User: The target is the IraD/Gp25-like domain-containing protein.

Target sequence: MIGMDASTGKPLGGEDHLRQSVRDILSTPLGSRIGRREYGSLLPELLDQPMNAIGRMRLIAATALALARWEPRIRVTAVAVAPAATGVTTMTIDATRLDVPAPNARTRLLVPLARTA

Starting minibinder sequence: SKKKFGALYGLLRAYKKLLKADPDYGGDDDDDDDDDDIDIEKELKKGKDGSDFPPEMEKELDDINSNPDLTLKEQLRRMKKLIKKYRNQ

The predicted pose of the binder on its target:
């Protein structure tokens, strides 16, 4: 029923499972999963491109598209991409959880986007 | 005449299509003849194009991109306004 995070060994609660699913979707290159070639996102490909304003807009749209396709427990309402002081770009995702009653349905996910150089 | 903003226009159409799937969004921007068959993934892959935007426009776009308090709908509104501002220089 509840998924297990094999890397930590602890049971995954509802929001932790959601967070892991989101990170898995966004970090999986399209076409890389045998038997599910549409699964994933364009983010790995887009992160290889120059990080200018258009590039960040593409990251935002790719995130919203991938989560709309592959994470049915949320509806993404906002995505922002900002450089952190350490040089690591961080994506902020605001979403409404569709599996939780309205007072507690909003969530914010922080996803660091790794890049070299 | 619009080639310098072509990638930005394609992204705005992609944002609009994403937002049309949201029941809370619909109706506000239906006055345009939108191409509802736009392929969002294809639009996102088009651009390695360098944008020849003025530095001040680049900064304003990044302020929009980096503000987590803006919904996708509000980002779209601000990007449209920004394009009109710089197109009419």
């Amino acid at each position: 029923m509840i998924g297990m995070d094999a890397s930590t060994g602890k049971p995954l609660g509802g929001e932790d499972h959601l967070r892991q699913s989101v990170r898995d979707i966004l970090s999986t290159p399209l076409g890389s999963r045998i038997g599910r070639r549409e699964y994933g996102s364009l983010l790995p490909e887009l992160l290889d491109q120059p990080m200018n304003a258009i590039g960040r807009m593409r990251l935002i749209a790719a995130t919203a598209l991938a989560l709309a396709r592959w994470e049915p427990r949320i509806r993404v309402t906002a995505v922002a991409v900002a450089p952190a002081a350490t040089g690591v770009t961080t994506m902020t995702i605001d979403a409404t959880r569709l599996d939780v009653p309205a007072p507690n349905a909003r969530t914010r996910l922080l996803v660091p986007l790794a890049r070299t150089a | 005449s619009k080639k310098k903003f072509g990638a930005l226009y394609g992204l705005l159409r992609a944002y609009k299509k994403l937002l049309k799937a949201d029941p809370d969004y619909g109706g506000d921007d239906d006055d345009d003849d939108d191409d509802d068959d736009i392929d969002i993934e294809k639009e996102l892959k088009k651009g390695k194009d360098g944008s020849d935007f003025p530095p001040e426009m680049e900064k304003e776009l990044d302020d929009i991109n980096s503000n987590p308090d803006l919904t996708l709908k509000e980002q779209l509104r601000r990007m449209k306004k920004l394009i009109k501002k710089y197109r009419n220089q």

All structures and binding effects here are computed, not measured.

In the first trial, what do the binder changes E41→I, E58→W and D62→Y do?

Advisor: Predicted affinity decreases sharply. In the starting binder, E41 and D62 form salt bridges with target R69 and R56, and E58 hydrogen-bonds to the backbone of target A53. The variant cannot be placed reliably, so lost charge pairing and added bulk are only possible causes. The starting design remains the parent sequence.

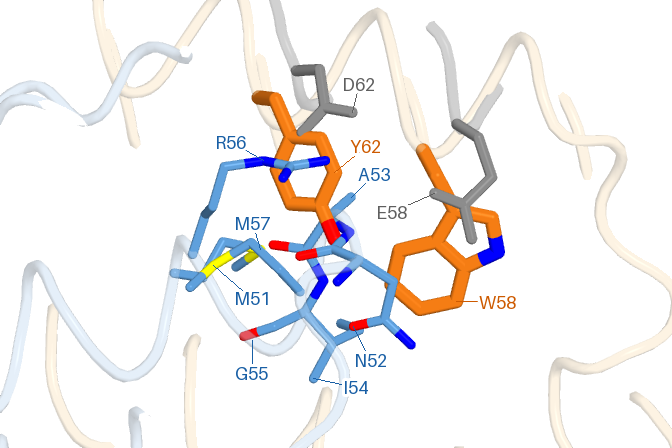
D62→Y and E58→W laid onto the starting pose near target A53 and R56, with old side chains gray, new ones orange and target residues blue. Throughout, dashed lines are the polar contacts of just the one model drawn; the discussion ignores those that don't recur across predictions.

User: What about Y15→F, G47→P and Q75→K?

Advisor: Predicted binding is about the same, so the parent sequence stays. Binder F15 still rests on target I60 and A61 but lacks the tyrosine's hydrogen bond to the target M57 backbone. P47 gives up a backbone hydrogen bond to target R58, while K75 keeps the bond to target V79 and adds contact with I60. These losses and gains may be minor, or may cancel.

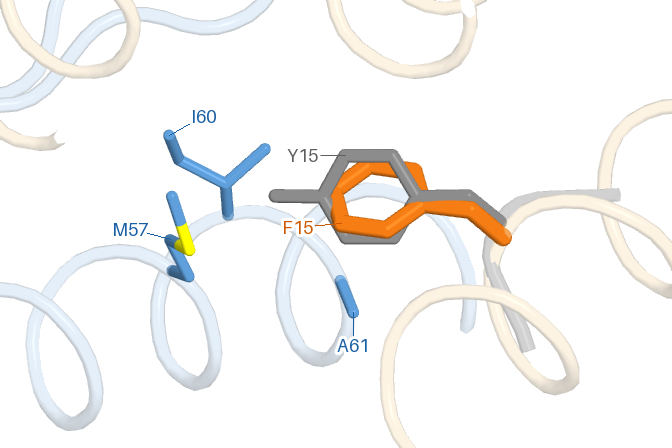
Y15→F beside target M57, I60 and A61.

User: How do E41→D, L44→E and D62→W fare?

Advisor: They are predicted to be severely damaging and are dropped. Binder L44 lies against target L42, R58, A61 and A62, a largely nonpolar patch that probably suits a carboxylate poorly. Neither E44 nor D41 holds a lasting contact, and W62 trades the salt bridge with target R56 for packing against R56 and P83. Any of the three could contribute.

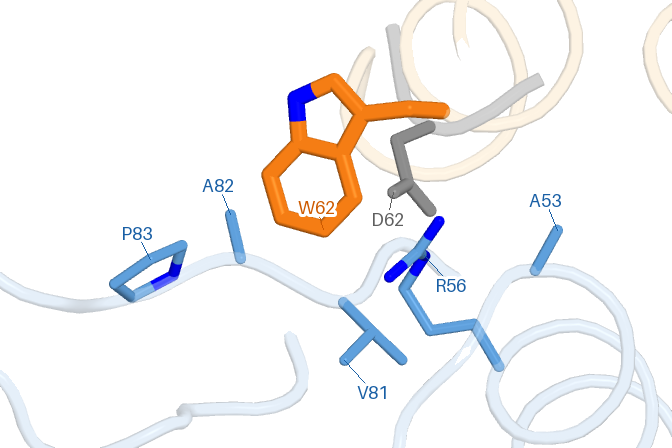
D62→W with target A53, R56 and P83.

User: And Y15→V together with E41→D?

Advisor: The modelled interaction gets weaker, so neither is kept. Binder V15 reaches target A61 but no longer I60 or the M57 backbone. D41 touches target L30 instead of L42, L65 and R69. Both side chains may be too short for their former partners.

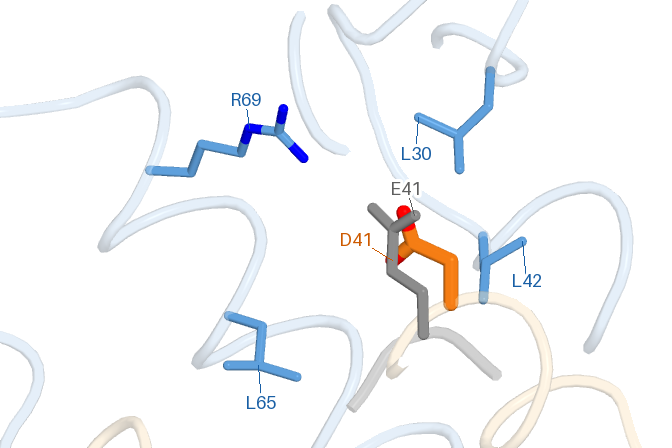
E41→D among target L30, L42, L65 and R69.

User: What happens with L11→K, N65→L and S66→L?

Advisor: Predicted binding is weaker, and the parent sequence stands. Binder K11 loses target I54 and brings a positive charge close to R58, which is probably unfavorable. L65 still packs against the target but lacks the asparagine's hydrogen bonds to A53 and V81. Binder position 66 switches from target A82 to R56.

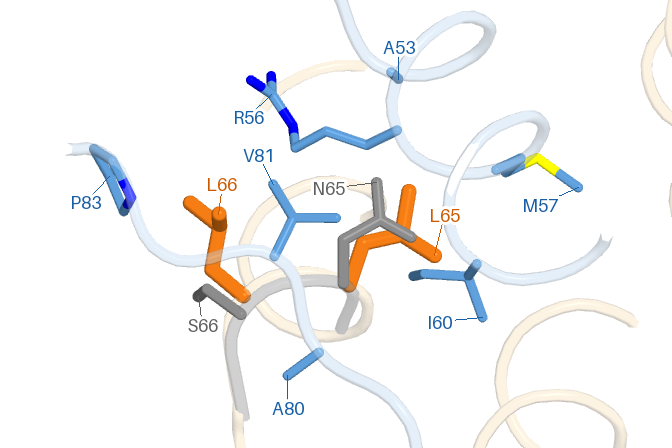
N65→L and S66→L near target A53, R56, I60 and V81.

User: What is the effect of K48→N and D62→N?

Advisor: Predicted affinity increases, and this variant becomes the parent sequence. Where binder K48 only grazes target Q49, N48 nestles against Q49 and I54 and hydrogen-bonds with the P50 backbone and N52. Binder N62 stays on target A53, holding R56 by a hydrogen bond in place of the salt bridge. The new loop contacts are a plausible cause, though this trial does not separate the changes.

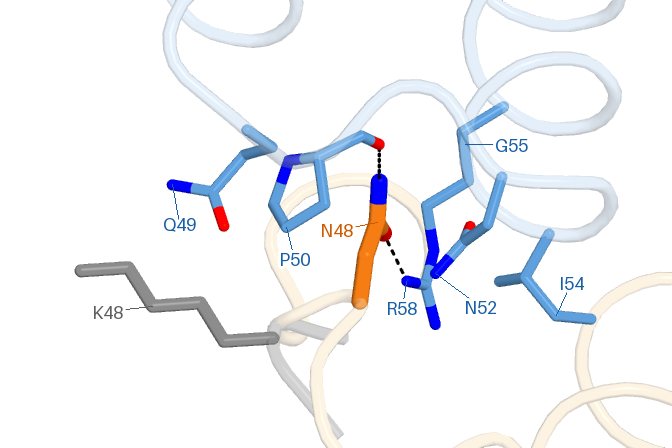
K48→N beside target Q49, P50, N52 and I54.

User: What comes of D22→N and I83→Y?

Advisor: The pair is predicted to improve binding and joins the parent sequence. Direct contacts do not explain why: binder position 22 merely brushes target A68 instead of R75, and position 83 has no persistent contact before or after. The effect may be indirect, since binder Y15, D24 and E43 gain contacts with target M57, R75 and R58, respectively.

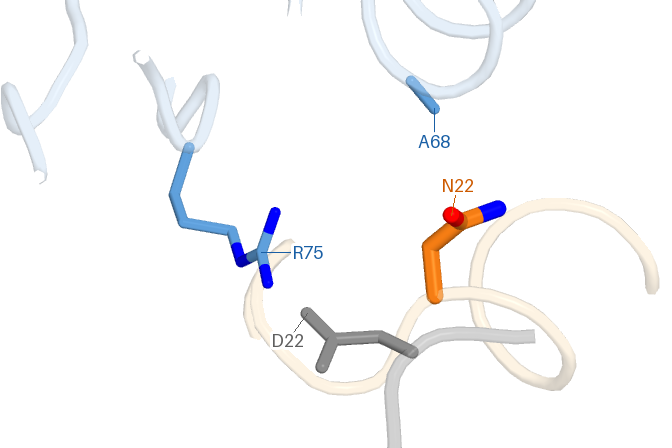
D22→N with target A68 and R75.

User: How does the trial of N48→P and N62→L turn out?

Advisor: Predicted affinity is essentially unchanged, and the parent sequence is retained. Binder L62 packs against target A53 and R56 without a hydrogen bond. P48 loses the asparagine's bonds to target Q49, P50, N52 and R58, so that network appears dispensable, at least alongside L62.

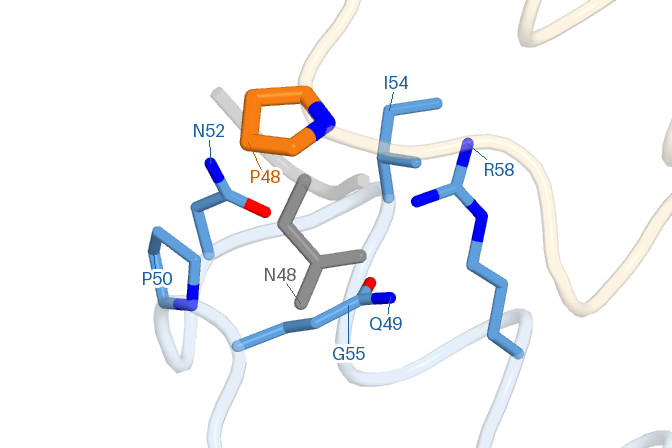
N48→P near target Q49, P50, N52 and R58.

User: What if the binder takes K45→D and K46→E?

Advisor: These charge reversals are predicted to impair binding and are not adopted. Binder D45 loses the lysine's contact with target L42 and sits near target E45, where repulsion is likely. At binder position 46, a backbone hydrogen bond to target R58 fades to a glancing contact.

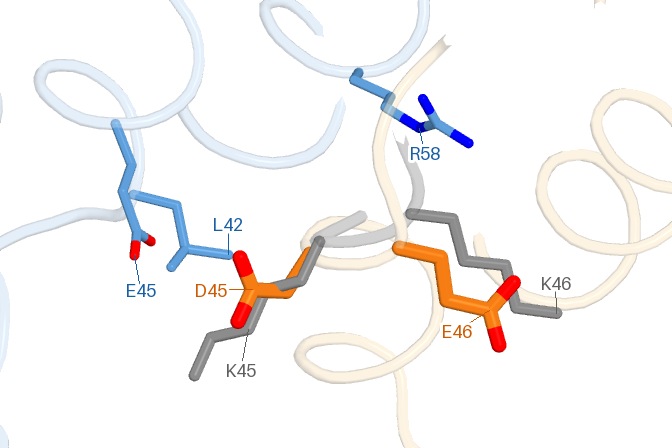
K45→D and K46→E with target L42, E45 and R58.

User: What do N65→V and P68→F do?

Advisor: Predicted affinity decreases, so both are left behind. Binder V65 keeps the backbone pairing with target V81 but loses the hydrogen bond to A53. F68 stays on target A80 and T92 and reaches A82, while neighboring binder D69 loses its salt bridge with target R108. Either change could be responsible.

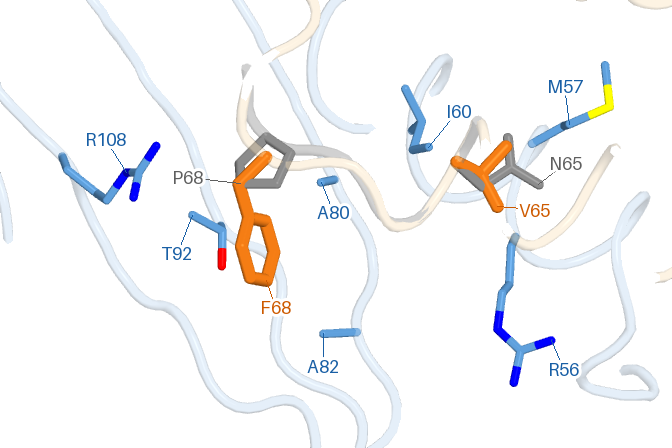
N65→V and P68→F near target R56, I60, A80, T92 and R108.

User: And L11→W, Y25→L and I40→V?

Advisor: The modelled interaction is weaker than with the parent sequence, which stays. Binder W11 exchanges target I54 for A61, L25 loses a hydrogen bond to the target A64 backbone, and V40 loses a faint contact with target L65. Binder Y15 also lets go of target M57, perhaps because the tryptophan crowds it.

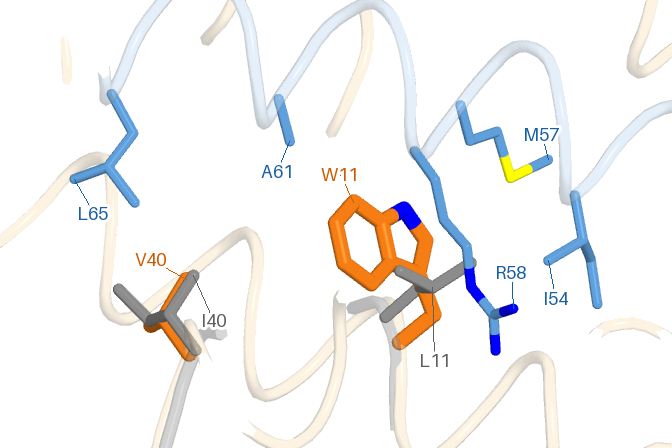
L11→W and I40→V with target I54, M57, R58, A61 and L65.

User: How about L44→E with P68→A?

Advisor: This combination is predicted to be damaging and is discarded. Binder E44 again fails to settle where leucine covers target L42, R58, A61 and A62. A68 keeps target T92 but loses A80 and R108. Reduced packing is a likely cause, although neither site is tested alone.

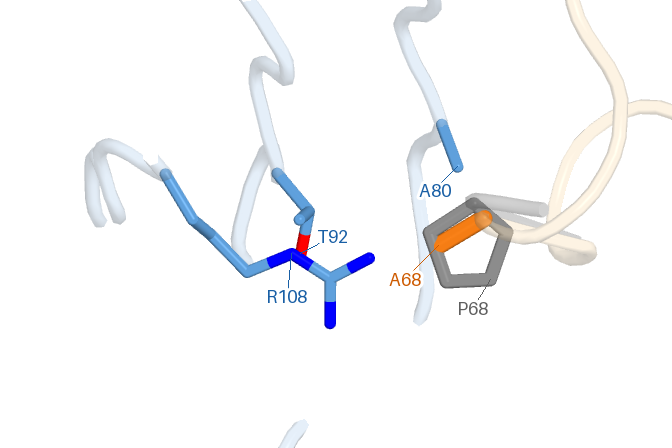
P68→A beside target A80, T92 and R108.

User: What follows from E43→Q and L72→Y?

Advisor: Predicted binding is weaker, and neither change carries forward. Binder Y72 retains the backbone pairing with target T77 and adds contact with I60 and A64. However, binder positions 43, 46 and 48 all lose hydrogen bonds to target R58, which may outweigh the extra packing.

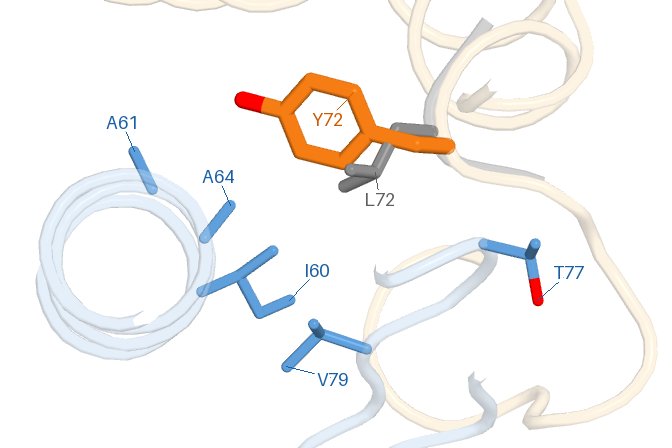
L72→Y near target I60, A64 and T77.

User: What about Y15→F with N62→D?

Advisor: The pair is predicted to be tolerated, with no gain, so the parent sequence holds. Binder D62 restores the salt bridge with target R56, while F15 contacts target I60 instead of M57 and A61. This suggests that neither the charge at 62 nor the hydroxyl at 15 is decisive.

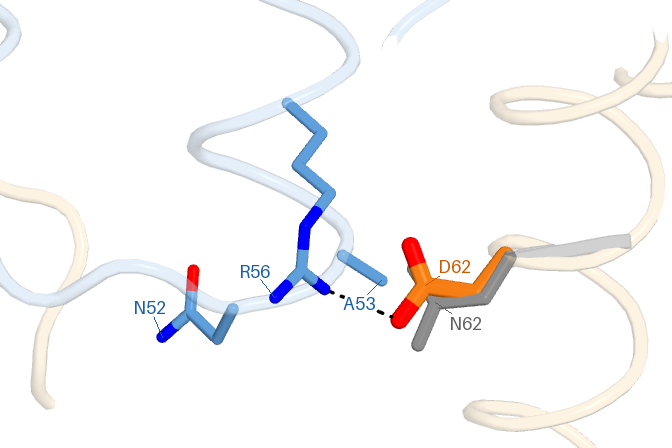
N62→D with target N52, A53 and R56.

User: How do Y15→F, E41→P and K45→R compare with the parent sequence?

Advisor: The modelled interaction is about as strong, and the changes are not taken up. Binder F15 again rests on target I60. P41 loses the salt bridge with target R69, but R45 forms one with target E45 while still touching L42. One charge pair may compensate for the other.

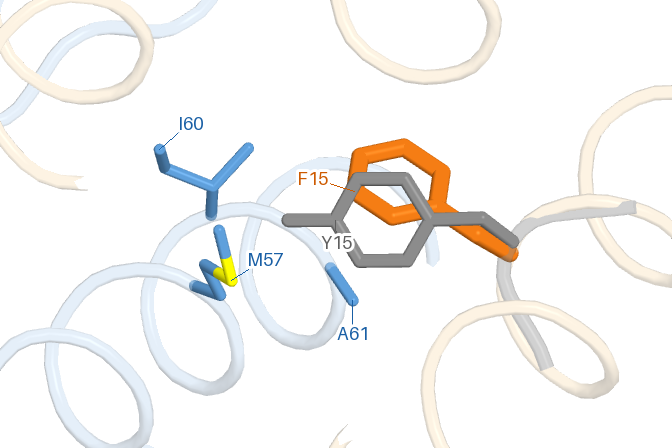
Y15→F with target M57, I60 and A61.

User: What happens with L61→I and N65→S?

Advisor: Predicted affinity holds level, leaving the parent sequence in place. Binder S65 preserves the backbone pairing with target V81 but loses A53, R56 and I60. I61 adds target M57 to its contact with A53. A small polar residue thus seems acceptable at 65, at least with this partner change.

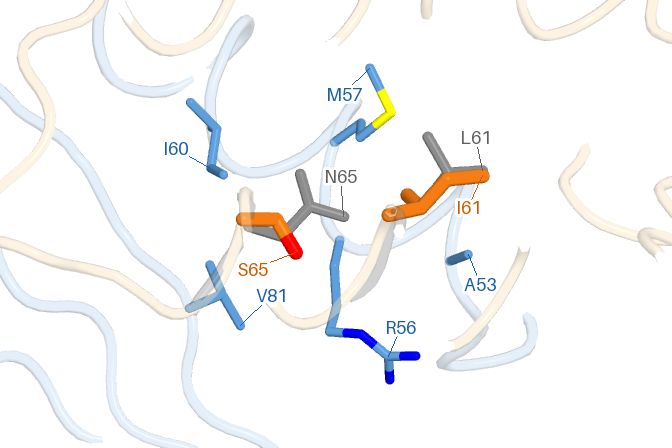
N65→S and L61→I near target A53, M57, I60 and V81.

User: And the trial of L11→A and E58→Q?

Advisor: These changes are predicted to impair binding and are set aside. Binder L11 spans target I54, M57 and R58, whereas alanine hardly reaches M57. Q58 also loosens the binder's contact with target A53. Lost nonpolar coverage at 11 is a reasonable but unisolated explanation.

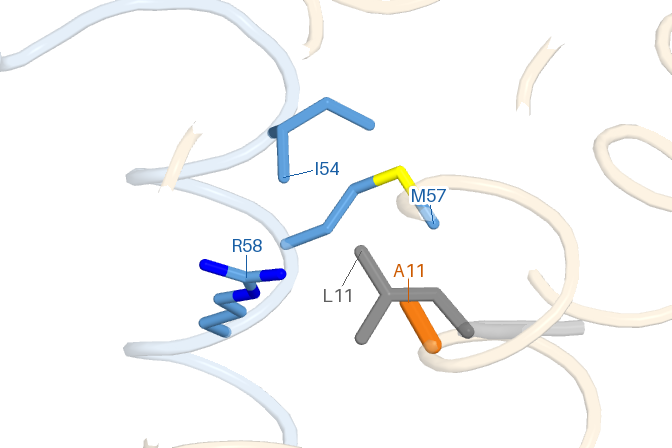
L11→A beside target I54, M57 and R58.

User: What do F53→M and M79→Y give?

Advisor: There is no clear shift in predicted binding, so the parent sequence remains. Binder M53 takes over the contact with target I54, and Y79 the one with target M57, suggesting some latitude at both sites. Elsewhere, binder Y15 loses target M57, while binder L72 gains target A78 and V79.

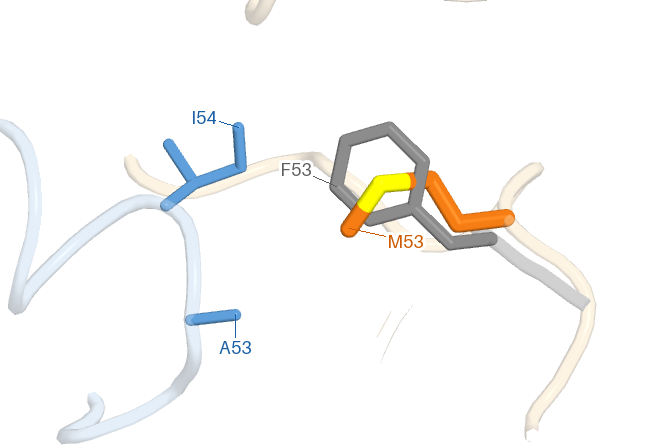
F53→M with target A53 and I54.

User: What is the effect of A7→E, G47→P and Q75→K?

Advisor: Predicted binding is stronger, and all three enter the parent sequence. Binder K75 adds packing against target I60 while keeping the hydrogen bond to the V79 backbone. E7, like alanine, only skims target I54 and R58, and P47 loses a backbone bond to R58. Nearby, binder N48 and S51 gain hydrogen bonds to target N52. G47→P and Q75→K give no predicted gain in the second trial, but both the accompanying change and the parent sequence differ there, so E7 cannot take sole credit.

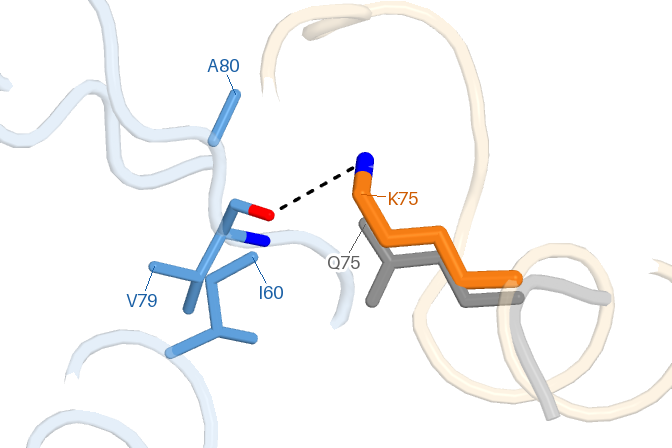
Q75→K beside target I60, V79 and A80.

User: Which design is best overall?

Advisor: The current parent sequence, carrying A7→E, D22→N, G47→P, K48→N, D62→N, Q75→K and I83→Y. Its predicted binding is far stronger than that of the starting design, and its interface is modelled with confidence.

Final sequence: SKKKFGELYGLLRAYKKLLKANPDYGGDDDDDDDDDDIDIEKELKKPNDGSDFPPEMEKELNDINSNPDLTLKEKLRRMKKLYKKYRNQ

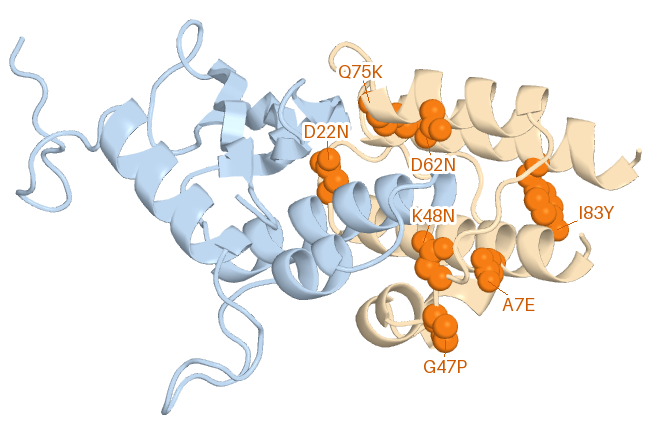
The whole final complex, with the target pale blue, the binder pale orange and side chains that differ from the start as orange spheres.

User: What does this target want from a binder?

Advisor: The predictions favor nonpolar coverage of the target's helical face from I54 to L65, along with L42. Binder L11, Y15, L18 and L44 supply much of it. Because every trial combines changes, preferences at single positions are inferences, but leucine appears to suit 11 and 44, and either tyrosine or phenylalanine suits 15.

Around that core, the favored design hydrogen-bonds to the target backbone: binder N48 to P50, N65 to A53 and V81, L72 to T77, and K75 to V79. Binder P68 and D69 engage target R108. Position 65 seems to prefer a small polar side chain, and 45 a positive one near target E45. Position 62 accepts aspartate, asparagine or leucine, and 48 tolerates proline.

The predictions argue against charge at 44, like charges facing target R58 or E45, shrinking 11 or 15, tryptophan at 11, nonpolar replacements at 65, and replacing P68. Large aromatics at 62 appear in both of the steepest predicted losses, and giving up binder E41's salt bridge with target R69 is tolerated only in the variant that gains another nearby.